Shaping a minibinder against a MoaD/ThiS family protein

The binder covers a surface made of the target's strands, a short proline-rich helix and its glycine-rich C-terminal tail. The target is a MoaD/ThiS family protein from Actinomycetota, and the binder is an 81-residue miniprotein. All structures and effects described here are computed predictions of the interface, not measurements.

Target sequence: MATVRIPPPLRSETAGEPEIAASGETVRGVLGDVAARFPALGRQVMSEGEVARFVNVYVGGEDIRTLSGLDTPVEEGTTIILLPAVAGGLD

Starting binder: GNPYPARFPRKDGSILIVPLASKRGARRLEDSIEDIASVANDEKEVKGLFKNFMKQLGNKLSDEIREELFKVLLEYWEALQ

Structure prediction before any mutation:
Amino acid sequence: MATVRIPPPLRSETAGEPEIAASGETVRGVLGDVAARFPALGRQVMSEGEVARFVNVYVGGEDIRTLSGLDTPVEEGTTIILLPAVAGGLD
Amino acid sequence: GNPYPARFPRKDGSILIVPLASKRGARRLEDSIEDIASVANDEKEVKGLFKNFMKQLGNKLSDEIREELFKVLLEYWEALQ
Repeated sequence: MATVRIPPPLRSETAGEPEIAASGETVRGVLGDVAARFPALGRQVMSEGEVARFVNVYVGGEDIRTLSGLDTPVEEGTTIILLPAVAGGLD
Repeated sequence: GNPYPARFPRKDGSILIVPLASKRGARRLEDSIEDIASVANDEKEVKGLFKNFMKQLGNKLSDEIREELFKVLLEYWEALQ
């Protein structure tokens, strides 16, 4: 089982839960499990089979784009963190 | 200039002010620090998530402001433990 940590702005989509236990062998699998149970969260995090551009996904404090992306392996006890991206910077 | 303040109350009662070019940017900076503080599991993750956030911002903030923001982030994260 992995843990997906939900940032405050997305918690309305998980009934206020700050983290979700989920299963999967990759980030893709885990996020798919979360989206199946929380469709509204899934729509905010995933777009057309990819991570939505307004969300970043982290494993071990590292952006998965610097790892294997959605194919990044997930082991038992892995924590996945979701955070809003700062697309467009601070302007 | 940069007339729109992002405000970060410190635990000593002072307020760090980061002046930005837009209201949206100021709010986004405040929210991002609070979000990181809310999701990080330990200090290593706090540092990693902060480093990634600074990278997303590029060279928008001076080194001095980045250092003060990290201290604020640690204060906020510690307060939630």

Each design modifies the current lead, initially the starting binder, and is compared with it. Substitutions always refer to the binder.

Design 1. S32Y alters a first-helix serine that grazes target V86, and L57F a second-helix leucine resting on target V86 and L90. The pair is predicted to bind far worse. Y32 gains contact with target P84, V86 and the A85 backbone, but F57 loses L90, and binder Q56 loses its hydrogen bond to target Y58. The rings may be too bulky together.

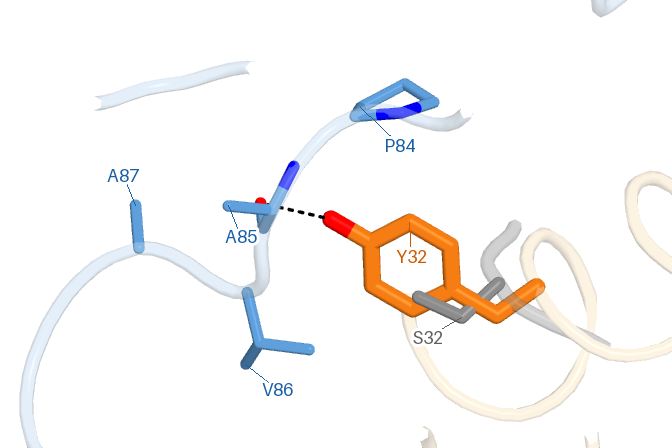
S32Y beside target P84 to A87, with the old side chain gray, the new one orange and target residues blue. In every panel, a dashed line is a polar contact in that particular model; the discussion ignores those that don't recur across predictions.

Design 2. R28H replaces a first-helix arginine that hydrogen-bonds to the backbone of target A87 and G89. With it come L57F and L49K, at a second-helix leucine lying against target Y58, I81 and L83. Predicted binding is far worse, and the binder cannot be placed reliably. Burying lysine in that hydrophobic patch is one plausible cost.

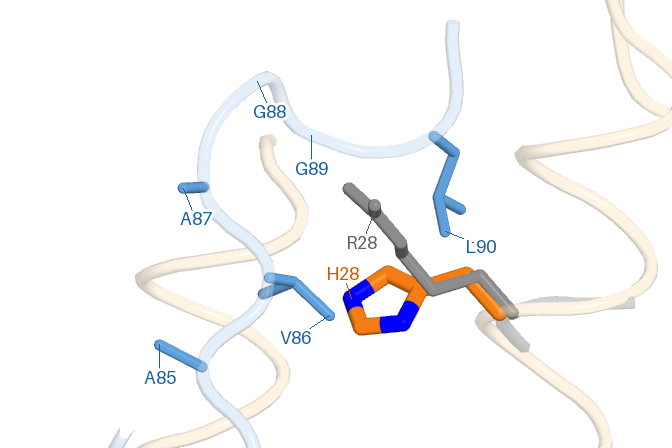
R28H near target A85 to L90, overlaid on the lead's pose.

Design 3. N52I, F53N and Q56H alter the second helix, where N52 hydrogen-bonds to target Y58, F53 contacts target V86, and Q56 hydrogen-bonds to target N56, Y58 and the V86 backbone. This design is predicted to bind far worse. I52 still touches Y58 and H56 meets target A87, but those hydrogen bonds vanish and N53 makes only glancing contacts. Both polar pairing and hydrophobic cover probably suffer.

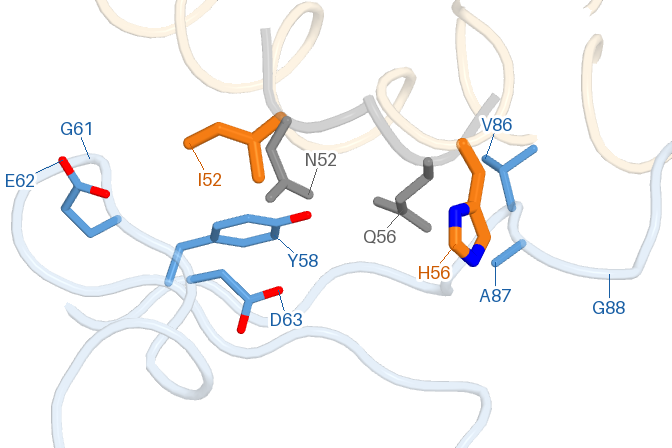
Q56H and N52I near target Y58, D63 and V86 to G88.

Design 4. V39D changes a first-helix valine nestled against target P7, I81 and L83. N41D changes a loop residue hydrogen-bonded to target R5, and Q56I removes the polar glutamine. The prediction is far worse binding, with no dependable placement. Although R5 is nearby, a carboxylate at 39 likely suits its nonpolar surroundings poorly.

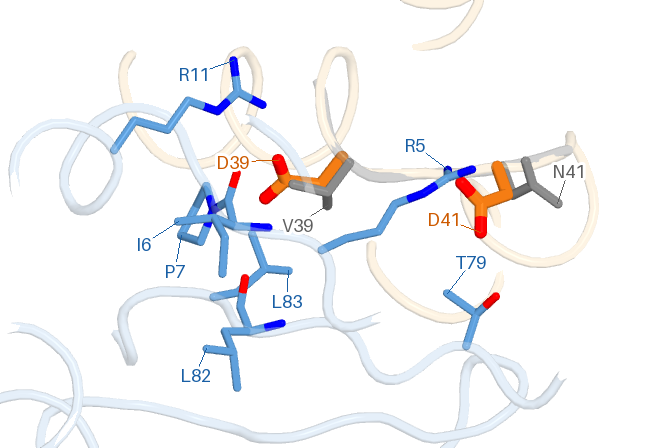
V39D and N41D near target R5, P7 and L83, overlaid on the lead's pose.

Design 5. L29F enlarges a first-helix leucine touching target L90, while A40D charges a loop alanine that skims target R5 and I81. Together they are predicted to bind far worse. The binding arrangement becomes uncertain, leaving no contacts to explain why.

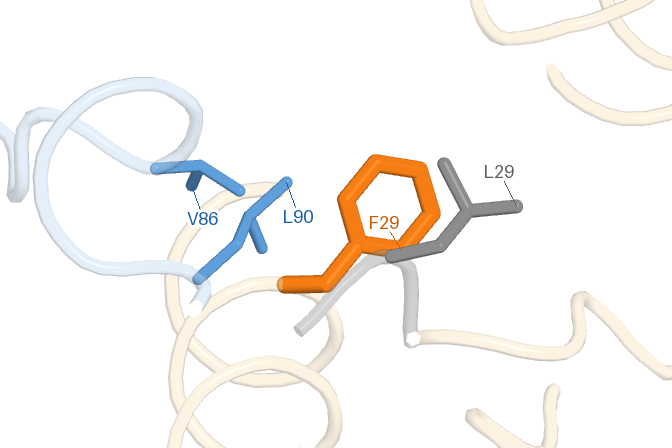
L29F beside target V86 and L90.

Design 6. A21P affects a loop alanine at the fringe of target D91, and S38D a first-helix serine against target P8. The design is predicted to bind better and becomes the current lead. D38 keeps P8, forms a salt bridge with target R11 and hydrogen-bonds through its backbone to target R5, while binder V39 loses its own bond to R5. P21 stays peripheral. The charge pair is the likeliest gain, though proline may also stiffen the loop.

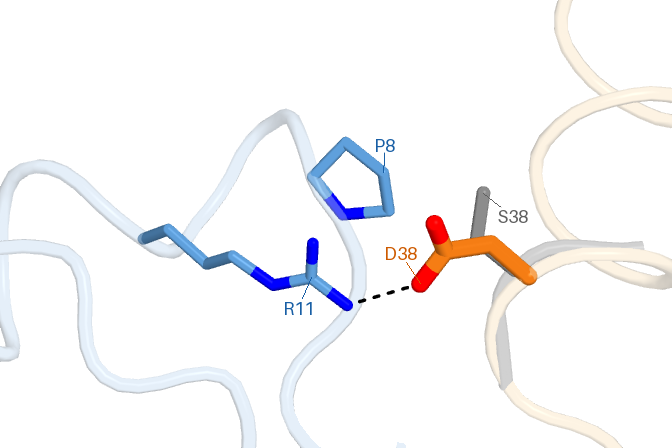
S38D beside target P8 and R11.

Design 7. A40V enlarges the alanine bordering target I81, and L49R replaces the leucine on target Y58, I81 and L83. Binding is predicted to be far worse, without a trustworthy model of the complex. As with lysine, a long charged side chain probably fits this patch badly.

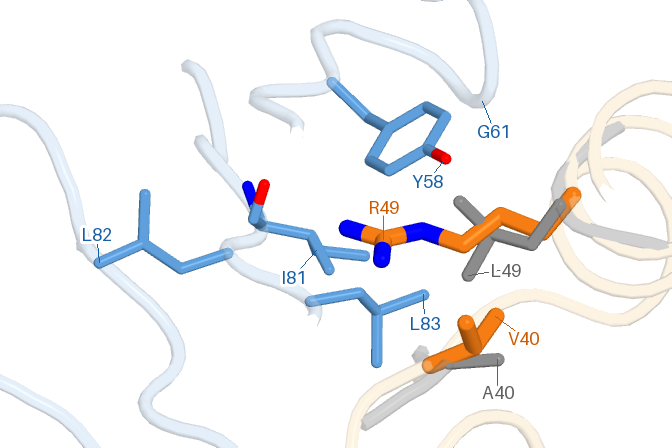
L49R and A40V near target Y58, I81 and L83, overlaid on the lead's pose.

Design 8. R28L removes the arginine that holds the target's tail backbone, alongside L29F next to target L90 and A40I next to target I81. The result is far worse predicted binding. F29 retains L90 and I40 brushes target R5. L28 touches target V86 and G89, but its side chain cannot hydrogen-bond, and binder D38 and N41 also lose their bonds to R5. Nonpolar contact seems a poor exchange here.

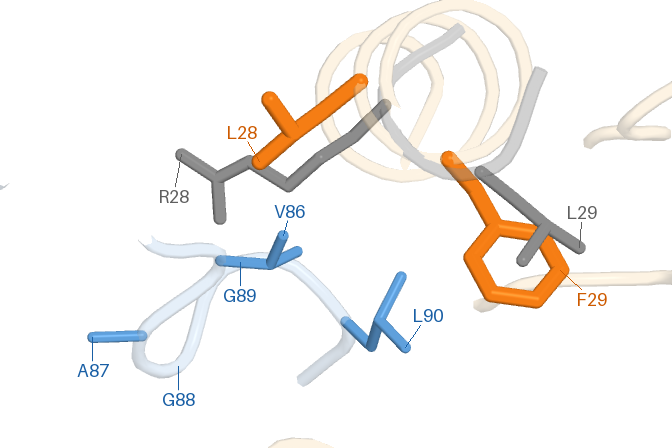
R28L and L29F along target V86 to L90.

Design 9. P21D changes the proline near target L90 and D91, G48A a second-helix glycine close to target G61, and K60R a loop lysine salt-bridged to D91. This combination is predicted to bind worse. A48 settles against G61, but R60 loses the bridge and D21 puts negative charge beside D91, suggesting an electrostatic penalty.

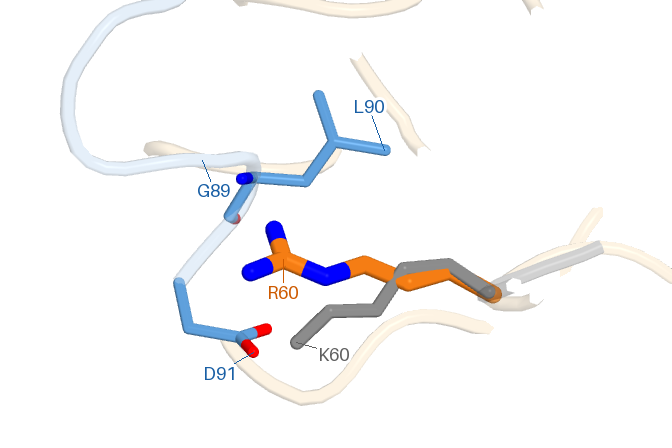
K60R near target G89, L90 and D91.

Design 10. D35T and V39I alter the first helix, where D35 touches target P9 and V39 touches target P7, I81 and L83. Predicted binding is far worse. I39 adds contacts with target R5 and I6, yet T35 only skims the prolines, and the hydrogen bonds from binder D38 to R5 and binder N52 to target Y58 disappear. The larger isoleucine may shift the binder.

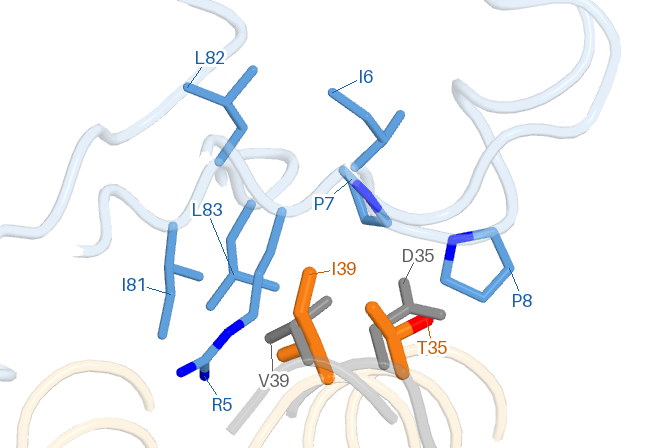
V39I and D35T near target R5 to P8, I81 and L83.

Design 11. L29Q makes the contact with target L90 polar, and L49F puts a ring in place of the leucine on target Y58, I81 and L83. The design is predicted to bind far worse, and its placement is unreliable. Phenylalanine preserves hydrophobicity, so shape may matter at 49, though L29Q could equally be responsible.

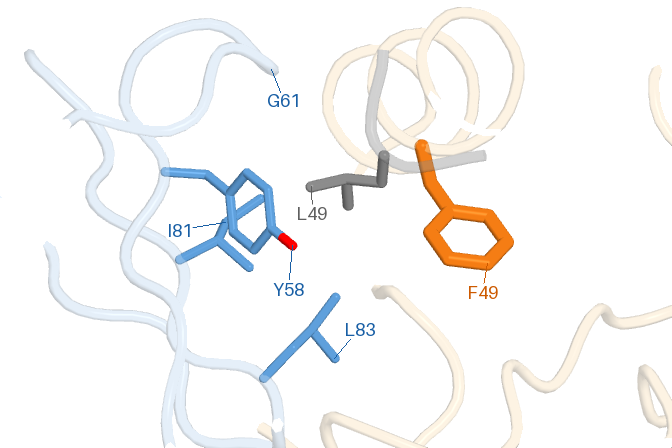
L49F near target Y58, G61, I81 and L83, overlaid on the lead's pose.

Design 12. L49Y and N52L replace neighbors that both contact target Y58, the asparagine through a hydrogen bond. Far worse binding is predicted, with no well-defined complex. Crowding at 49 and loss of the polar partner at 52 are both plausible causes.

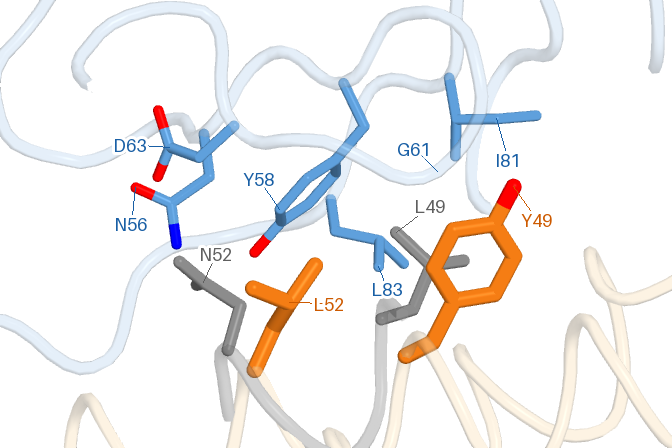
L49Y and N52L around target Y58, D63, I81 and L83.

Design 13. F53Q replaces the ring against target V86, and K60A removes the lysine paired with target D91. The pair is predicted to bind worse. Q53 hydrogen-bonds to target N56, Y58 and the P84 backbone, but A60 makes no lasting contact, binder R28 loses its bonds to the tail, and binder L29 leaves target L90. A looser hold on the tail apparently outweighs the gains.

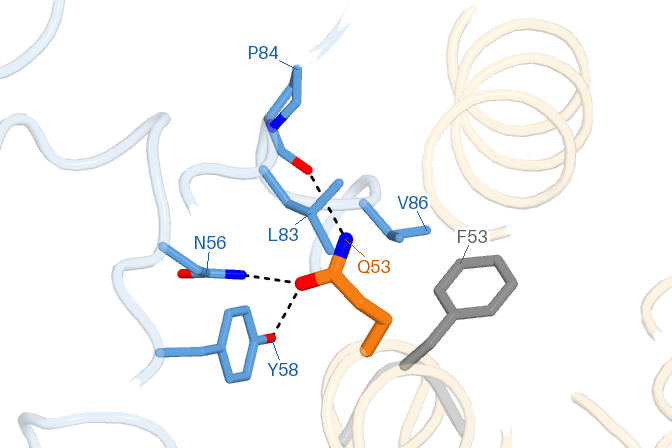
F53Q among target N56, Y58, L83, P84 and V86.

Design 14. S22R changes a loop serine bonded to the target D91 backbone, L49H the leucine on the hydrophobic patch, and Q56Y the glutamine bonded to target N56 and the V86 backbone. Binding is predicted to be far worse. No convincing arrangement emerges, so the cost cannot be traced to one substitution.

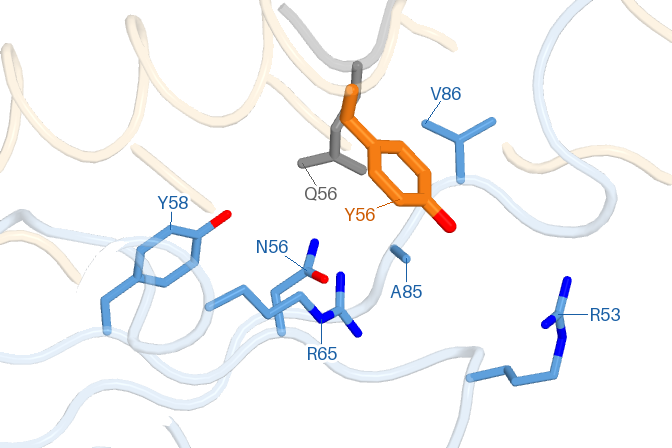
Q56Y near target N56, Y58, R65 and V86, overlaid on the lead's pose.

Design 15. G25W enlarges a first-helix glycine just reaching target L90, while R28N shortens the arginine bonded to target A87 and G89. This design is predicted to bind far worse. W25 contacts target V86, G89 and L90, but N28 disengages, and binder L20, S22 and L29 lose contacts with the tail. Tryptophan seems to displace existing interactions.

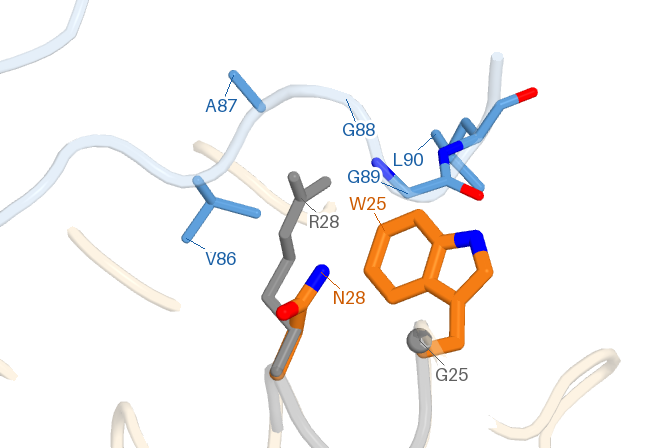
R28N and G25W along target V86 to L90.

Design 16. S32Q lengthens the serine grazing target V86, and N52H replaces the asparagine bonded to target Y58. The pair is predicted to bind better and becomes the current lead. Q32 lies against target L83 and V86 and hydrogen-bonds to the P84 backbone. H52 keeps the Y58 bond and adds one to target D63. Both appear to extend their reach while staying polar, although binder Q56 loses its bond to V86.

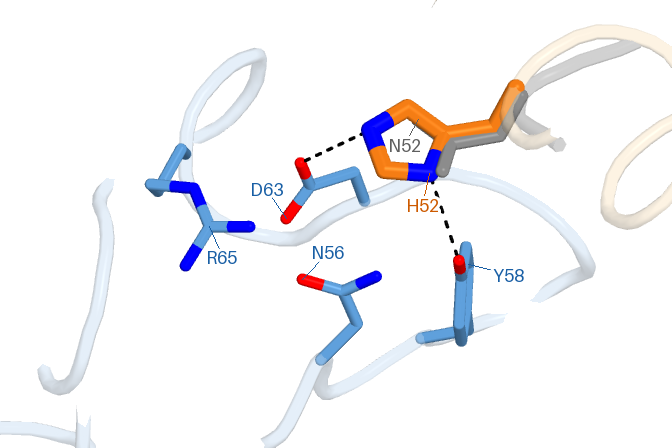
N52H near target N56, Y58, D63 and R65.

Design 17. F8V changes a first-strand residue with no persistent target contact, and L20V shortens a second-strand leucine touching target L90. Predicted binding is essentially unchanged, so the lead stays. V20 still reaches L90 and V8 remains outside the interface, which may explain the tolerance.

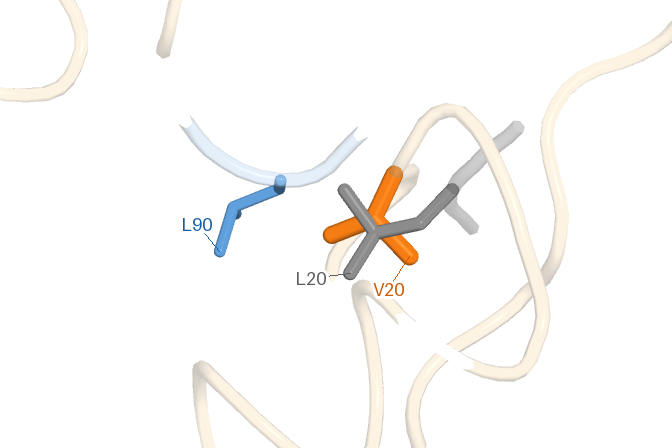
L20V beside target L90.

Design 18. N41T replaces the loop asparagine bonded to target R5, D42T a neighbor with no regular target contact, and E45D a second-helix glutamate against target G61 and I81. The design is predicted to bind better and becomes the current lead. T41 rests on R5 without the hydrogen bond, T42 stays clear of the target, and D45 retains I81. These contacts do not explain the gain.

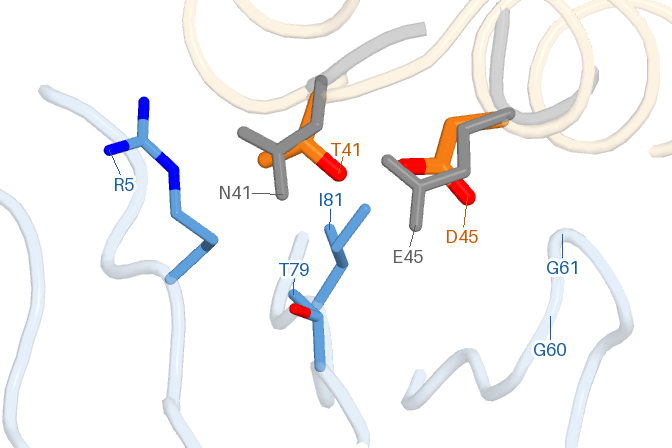
E45D and N41T near target R5, G61, T79 and I81.

The best design overall is design 18, carrying A21P, S32Q, S38D, N41T, D42T, E45D and N52H. It is predicted to bind far better than the starting binder, with a confidently modelled interface.

Final binder: GNPYPARFPRKDGSILIVPLPSKRGARRLEDQIEDIADVATTEKDVKGLFKHFMKQLGNKLSDEIREELFKVLLEYWEALQ

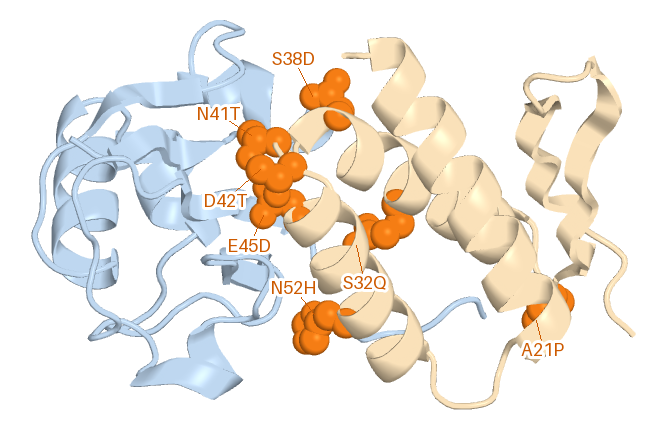
The final complex, with the target pale blue, the binder pale orange and side chains that differ from the start as orange spheres.

Because substitutions came in groups, the preferences of single positions remain inferences. The predictions favor compact aliphatic side chains over the target's strands: binder V39 against target P7 and I81, and binder L49 against target Y58 and I81. Around them, they favor polar groups with matching partners: binder D38 for target R11, binder Q32 for the target P84 backbone, binder H52 for target Y58 and D63, and binder Q56 for target N56.

Along the tail, they favor binder R28 bonding to the target backbone, F53 covering target V86, and L29 and L57 enclosing target L90, helped by leucine or valine at binder position 20. They disfavor charges or rings at binder position 49, aspartate or isoleucine at 39, larger residues at 40, purely nonpolar residues at 52, added bulk beside the tail, and negative charge near target D91.